# A helical minibinder against an Orbaceae phage tail assembly protein

A loop proline, with an isoleucine and a valine close by, marks the site considered here on a phage tail assembly protein from Orbaceae. The site also includes a glycine-containing turn and helices bearing charged side chains.

The target sequence, which may be one domain of the protein: MSKTTQTETQTENISDSNSDIFTYELKRPVTIGGTEYKKITLNLNGLTGDDIASSEIEMTATGHIIAGPAELNKTYLMHISARAAGIPYDVLKQLSIKDISAITNITQNFLMQ

The starting binder, a 67-residue minibinder: SGPAQELIGIVERRFSILERATSDTDGLARPLDHDLRFLRRNVPPGAYRRAARRLRRRLARAVRAAQ

Here is the predicted structure of the unmutated complex.
């Protein structure tokens, strides 16, 4: 079987690899609005510059100053993570600190690759 | 007010905070769009439509006030 023409996997790769989904199982499940959250699914590949802009504006509006690299700011990472998860920031804030720490670490690692 | 009203309340309080804190209409519209997509998935359709109508009217008012 010839494999050299299969280098077009890069084109196939582009469509398939963009479905990367990070699923994190909560150590402390929560129920908010009658919905139990046992896991949080992060669509980090779906983030765009609009998510950055929205997160920074929202942080500024609530009195948070980003000093230094945003990718090291925990509050920034929480806003980005909430957008990647498709949940409001205030829902993410209700998770346990250990779960928030794990989720923001996943997001940080993704952004710093 | 029940489970749907808890989620709607979270979104409405977020919008109120942002509305008081910024005059940047994109800075209101983008978080609202994000939160409304969440509500659409998580509350009954009637409750979603009523909440979305209220919040979009508030956004439209904020946009007109910025002009």
């Amino acid at each position: 079987m010839s494999k050299t023409t299969q280098t077009e996997t890069q084109t196939e790769n582009i469509s398939d690899s963009n479905s990367d989904i990070f699923t994190y199982e909560l150590k402390r499940p929560v129920t908010i609005g009658g919905t139990e959250y046992k896991k949080i699914t992060l669509n980090l590949n779906g983030l765009t510059g609009d998510d950055i802009a929205s997160s920074e504006i929202e942080m500024t509006a609530t009195g948070h100053i980003i000093a230094g690299p945003a990718e090291l700011n925990k509050t920034y990472l929480m806003h980005i993570s909430a957008r990647a998860a498709g949940i409001p920031y205030d829902v993410l804030k209700q998770l346990s600190i250990k779960d928030i720490s794990a989720i923001t670490n996943i997001t940080q690692n993704f952004l710093m690759q | 007010s029940g489970p749907a009203q808890e989620l709607i309340g979270i979104v409405e309080r977020r919008f109120s905070i942002l509305e008081r804190a910024t005059s940047d209409t994109d800075g209101l519209a983008r978080p609202l769009d994000h939160d409304l997509r969440f509500l659409r998935r998580n509350v009954p359709p009637g409750a979603y439509r009523r909440a979305a109508r209220r919040l979009r009217r508030r956004l439209a008012r904020a946009v007109r006030a910025a002009q």

All structures and outcomes here are computed rather than measured, so each statement about binding is a prediction from a modelled interface.

The binder presents two helices. Helix 1 runs from the target's Gly33–Gly34 turn, past Val91 and Asp90, to Glu58 and Ala61. Helix 2 lies along the target's Gly86–Ile87–Pro88 loop. Each design mutates the running best and is compared with it, beginning with the starting binder.

## Helix 2 against the proline loop

The first design carries Ile10→Thr/Phe38→Tyr, and the modelled interaction gets much weaker. In the running best, Ile10 on helix 1 rests against the target's Val91, while Phe38 on helix 2 covers its Ile87 and Pro88. Both mutations bring a hydroxyl to a nonpolar contact, which can be costly without a hydrogen-bond partner. The mutant cannot be placed reliably on the target, and neither mutation can be blamed alone.

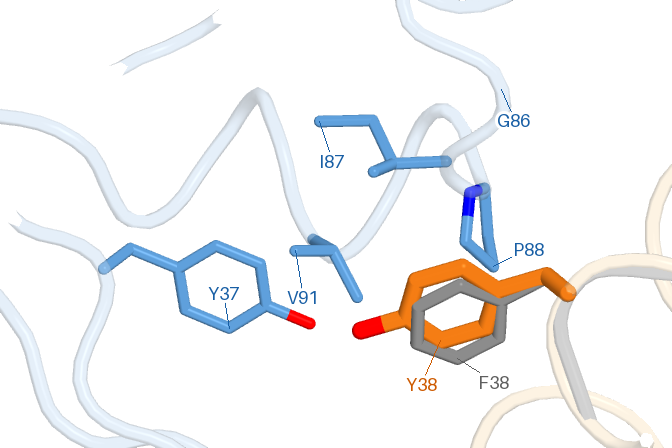
Binder Phe38→Tyr, laid onto the earlier pose, with the old side chain gray, the new one orange and target residues Tyr37, Ile87, Pro88 and Val91 blue. In every panel, a dashed line is a polar contact in that particular model; the description keeps to bonds found in a majority of the models.

Phe38→Asp alone makes the modelled interaction far weaker. No dependable binding position emerges, so the explanation rests on the old contacts. A short carboxylate probably cannot replace the ring's coverage of the target's Ile87 and Pro88, and a charge is expensive to bury there.

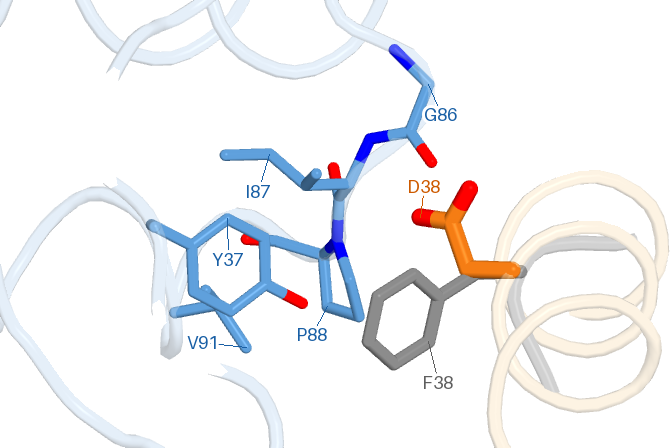
Binder Phe38→Asp, laid onto the earlier pose beside target Ile87, Pro88 and Val91.

With His34→Glu, the modelled interaction weakens sharply. The binder's His34, a turn before Phe38, nestles against the target's Arg83, Gly86 and Ile87 and hydrogen-bonds to the Ile87 backbone. Glutamate might look like a partner for that arginine, yet the mutant's placement is uncertain. The histidine's shape and hydrogen bonding seem to matter more than a possible charge pair.

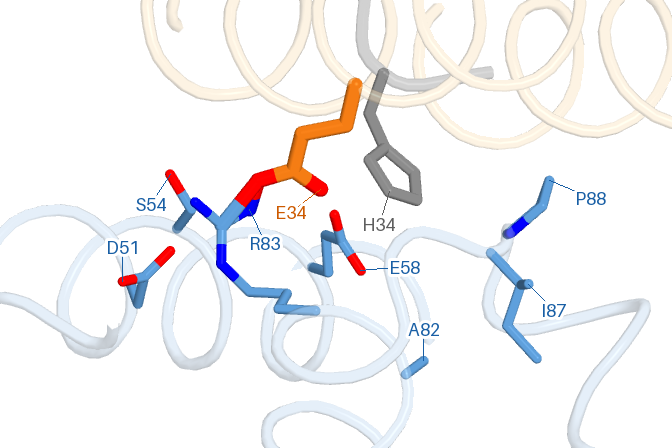
Binder His34→Glu among target residues including Glu58, Arg83, Ile87 and Pro88.

## Charged residues across the interface

Arg14→Asp leaves the modelled interaction much weaker. From the middle of helix 1, Arg14 forms a salt bridge with the target's Glu58 and lies against its Asp90. Aspartate loses the bridge and sets a negative charge close to Asp90, probably turning attraction into repulsion.

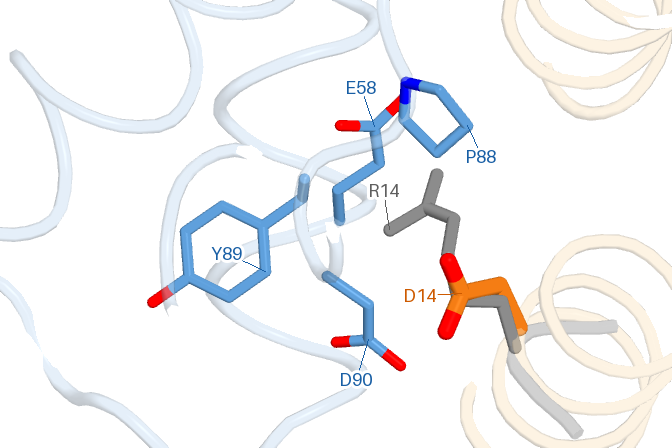
Binder Arg14→Asp with target Glu58, Pro88, Tyr89 and Asp90.

The next design, Asp35→Met/Asn42→Asp, greatly weakens the modelled interaction. On helix 2, Asp35 leans on the target's Pro88, whereas methionine finds no consistent partner. Binder residue 42 only grazes the target's Thr35 and Tyr37, before and after. A new contact between binder Pro31 and target Ser54 does not compensate. Losing the Pro88 contact may contribute, but the two mutations cannot be separated.

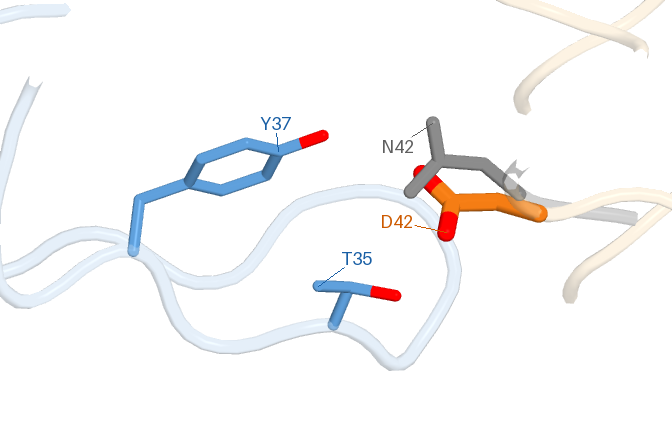
Binder Asn42→Asp near target Thr35 and Tyr37.

## Along helix 1

Under Pro3→Phe/Ala21→Asn, the modelled interaction becomes far weaker. These positions lie at opposite ends of helix 1, with Pro3 against the target's Gly33 and Gly34 and Ala21 against its Ala61. Larger side chains may crowd these close approaches, but without a trustworthy model of the complex that remains a guess.

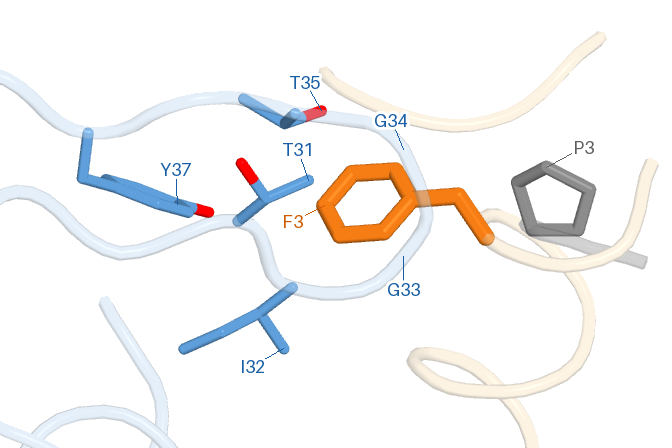
Binder Pro3→Phe, laid onto the earlier pose beside target Ile32, Gly33, Gly34 and Thr35.

Pro3→Asn/Leu18→Asn gives a weaker modelled interaction. Asn3 still meets both target glycines, but Asn18 only skims the target's Ile57, Glu58 and Ala61, where leucine sat against Glu58. Binder Ile10 also loses target Val91, while Arg14 gains contact with target Pro88. The pattern suggests looser packing without the nonpolar leucine, although position 3 may share the responsibility.

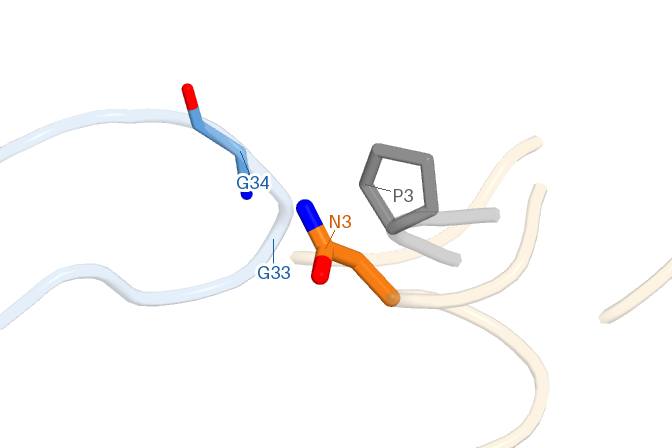
Binder Pro3→Asn beside target Gly33 and Gly34.

Arg14→Tyr weakens the modelled interaction greatly. Tyrosine is large and can donate a hydrogen bond, but it has no positive charge with which to reproduce the salt bridge to the target's Glu58. Its own contacts cannot be read, because the binder's position is uncertain.

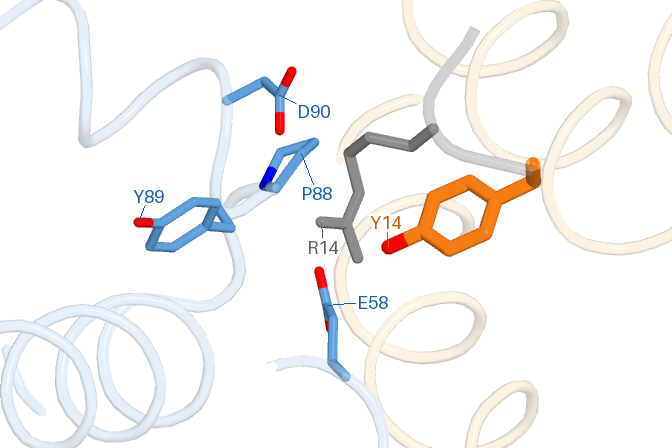
Binder Arg14→Tyr, laid onto the earlier pose near target Glu58 and Asp90.

For Glu6→Asp/Arg14→His, the modelled interaction is again much weaker. The binder's Glu6 touches the target's Gly33 and hydrogen-bonds to its backbone, a distance that aspartate may be too short to span. Histidine is shorter than arginine and mostly neutral, making it a poor substitute opposite target Glu58. Either could matter, and no reliable complex is available to distinguish them.

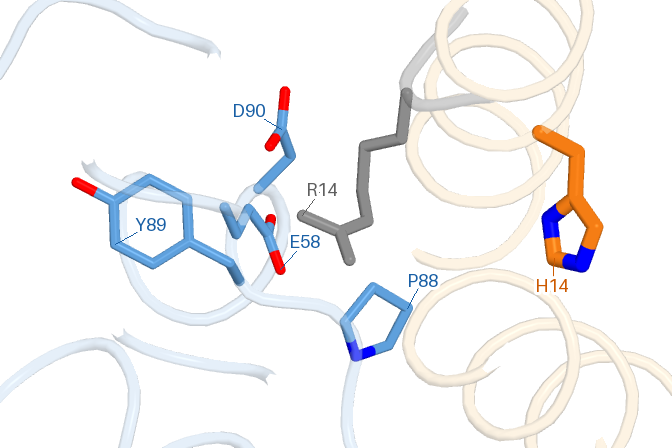
Binder Arg14→His, laid onto the earlier pose near target Glu58, Tyr89 and Asp90.

A far weaker modelled interaction also follows Arg14→Leu. Leucine suits a helix and resembles the nonpolar stem of arginine, yet the binder finds no convincing placement. Together with the other replacements, this suggests that the target's Glu58 and Asp90 call for arginine's charged tip.

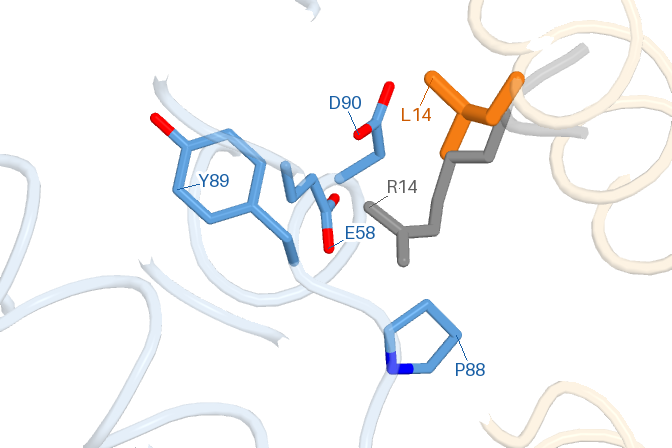
Binder Arg14→Leu, laid onto the earlier pose near target Glu58, Pro88 and Asp90.

## The glycine turn and the nonpolar patch

With Glu6→Tyr/Phe38→Leu, the modelled interaction gets much weaker. Tyrosine replaces the side chain that hydrogen-bonds to the target's Gly33, and leucine offers less surface than phenylalanine to its Ile87 and Pro88. Nonpolar character alone may be insufficient at position 38, but paired mutations and an unresolved binding position leave this open.

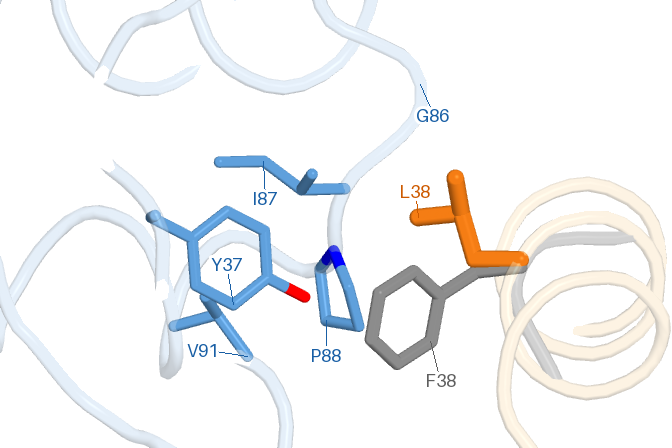
Binder Phe38→Leu, laid onto the earlier pose beside target Ile87, Pro88 and Val91.

Pro3→Tyr weakens the modelled interaction. Tyrosine keeps proline's contacts with the target's Gly33 and Gly34, but binder Glu6 no longer fits snugly against Gly33. A compact proline, well suited to the start of a helix, may seat its neighbours better against this turn.

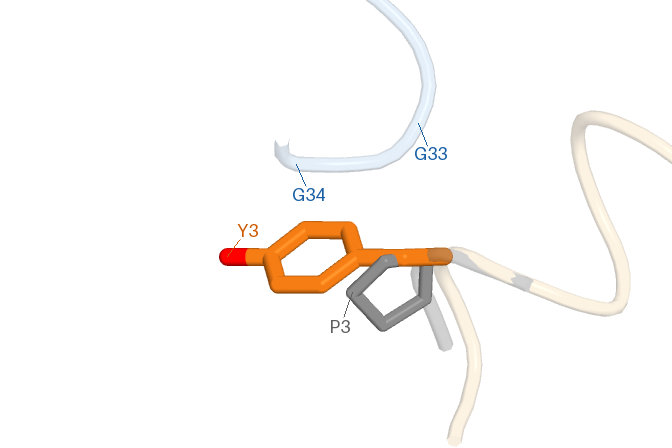
Binder Pro3→Tyr beside target Gly33 and Gly34.

Phe38→Trp makes the modelled interaction stronger, and this design becomes the running best. Tryptophan retains the contacts with the target's Ile87 and Pro88, extends to Val91 and hydrogen-bonds to Tyr37. The indole probably suits this spot because its broad face covers the nonpolar patch while its NH finds a polar partner. The gain comes despite binder Pro3 losing touch with target Gly34.

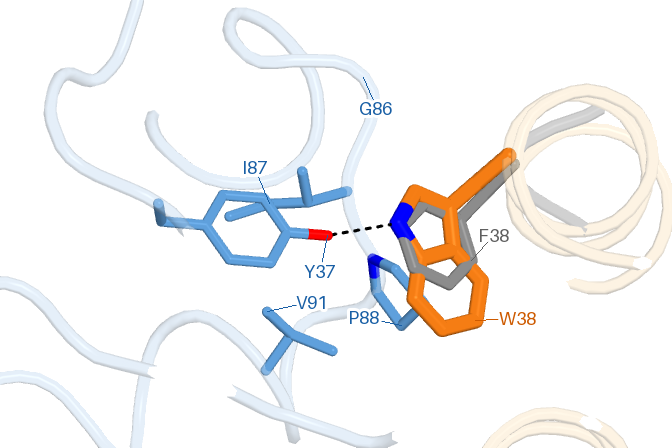
Binder Phe38→Trp with target Tyr37, Ile87, Pro88 and Val91.

## Facing the target's Glu58 helix

Ile17→Glu, added to the Trp38 design, leaves the modelled interaction essentially unchanged. Ile17 on helix 1 only brushes the target's Thr62, so there is little contact to lose. The glutamate comes near the like-charged target Asp90 with no evident penalty, perhaps because water screens the charges. The mutation is not kept.

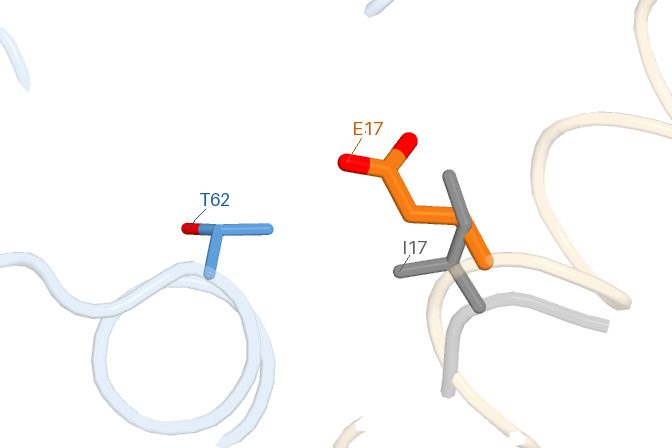
Binder Ile17→Glu near target Thr62.

With Ala21→Gly/Pro31→Ala, the modelled interaction gets stronger, and both mutations join Trp38 in the running best. Beforehand, Ala21 meets the target's Ala61, and Pro31 on helix 2 meets its Glu58. Both contacts become marginal with the smaller residues. Elsewhere, binder Asp24 settles against target Ile57, and binder Arg30 trades its salt bridge with Asp50 for a hydrogen bond to Ser54. Reduced bulk may let this region reseat, and removing a proline may relax helix 2, but neither mutation can take the credit alone.

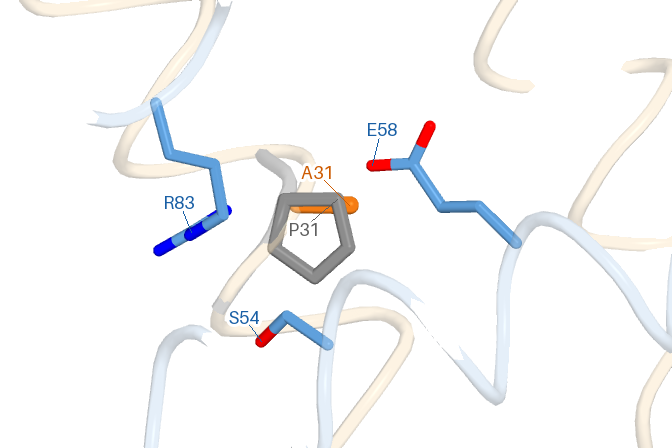
Binder Pro31→Ala with target Ser54, Glu58 and Arg83.

Arg14→Trp yields a weaker modelled interaction. In the running best, Arg14 now forms salt bridges with both Glu58 and Asp90 of the target. Tryptophan lies against Glu58 but supplies neither bridge, and the binder shifts. Its Leu7 leaves the target's Ile32 and Gly33, its Glu6 exchanges the Gly33 hydrogen bond for one to Gln94 and a contact with Ile32, and its Ile10 reaches Pro88. Bulk apparently cannot stand in for charge here.

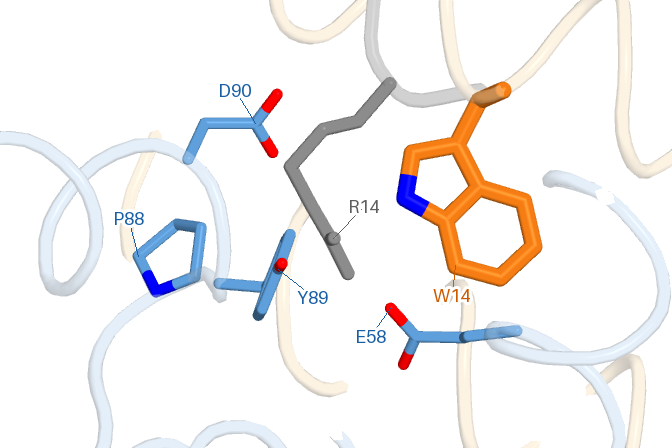
Binder Arg14→Trp with target Glu58, Pro88, Tyr89 and Asp90.

The pair Gln5→Arg/Ala31→Phe makes the modelled interaction far weaker. Position 5 on helix 1 has no lasting contact with the target as either residue. Phe31 presses against the target's Ser54, Ile57 and Glu58, where alanine hardly reached the surface, and binder Arg14 gains contact with target Pro88. These added contacts do not explain the loss. The ring may crowd a largely polar surface, though an effect of Arg5 cannot be excluded.

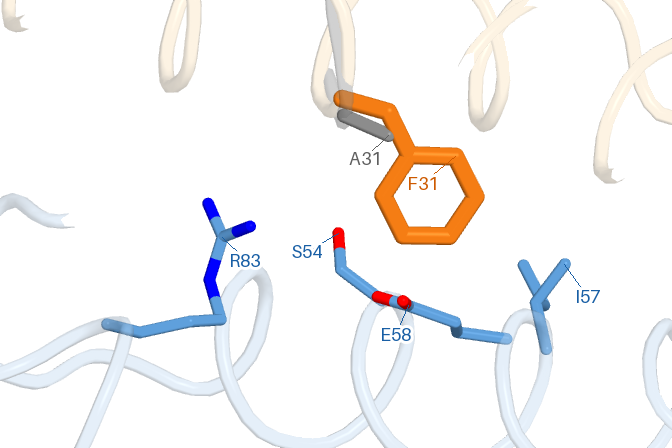
Binder Ala31→Phe with target Ser54, Ile57, Glu58 and Arg83.

## Beside the target's Pro88

Asp35→Asn strengthens the modelled interaction and is carried into the running best. Asparagine rests on the target's Pro88 just as aspartate does. Binder Ile10 moves from target Val91 to Pro88, and Arg14 shifts its packing from target Asp90 to Tyr89, keeping its salt bridges while approaching the like-charged Lys93. A neutral amide is plausibly easier to bury against proline than a carboxylate. Methionine, also neutral, loses this contact in the earlier paired design, so size and shape probably matter too.

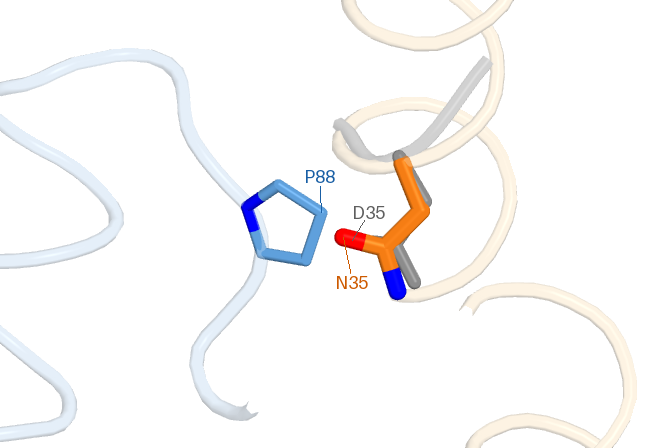
Binder Asp35→Asn beside target Pro88.

## The interface as a whole

The best design overall carries Ala21→Gly/Pro31→Ala/Asp35→Asn/Phe38→Trp, and its modelled interaction is much stronger than that of the starting binder. Its interface is predicted with confidence.

Its sequence: SGPAQELIGIVERRFSILERGTSDTDGLARALDHNLRWLRRNVPPGAYRRAARRLRRRLARAVRAAQ

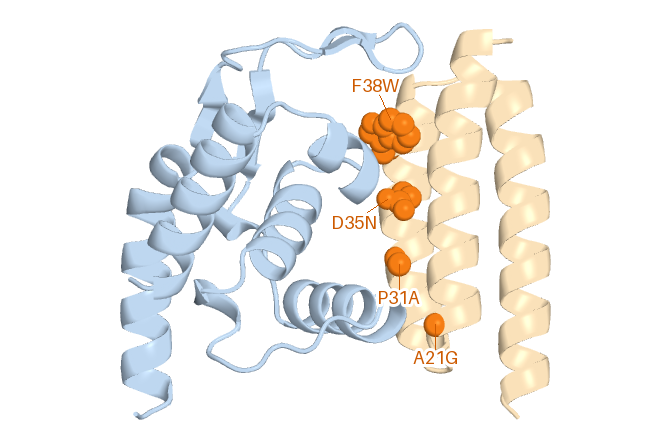
The whole final complex, with the target pale blue, the binder pale orange and the side chains that differ from the start as orange spheres.

The predictions favor a binder whose helix 2 fits closely over the target's proline loop. Binder position 38 does best with tryptophan, which covers the target's Ile87, Pro88 and Val91 and hydrogen-bonds to Tyr37. Position 34 favors histidine, bonded to the target's Ile87 backbone, and position 35 a compact neutral amide against Pro88. Acidic side chains fare worse at all three positions.

On helix 1, the predictions favor arginine at position 14, reaching the target's Glu58 and Asp90, over every replacement tried. They also prefer proline to tyrosine at position 3, beside the glycine turn. Evidence from paired mutations, which is less certain, supports keeping the binder's hydrogen-bonding Glu6 and nonpolar Ile10 and Leu18, and using small residues at positions 21 and 31. The changes to avoid are removing the positive charge at 14, putting a negative charge against the proline loop and, more tentatively, adding bulk at 21 or 31 opposite the target's Glu58 helix.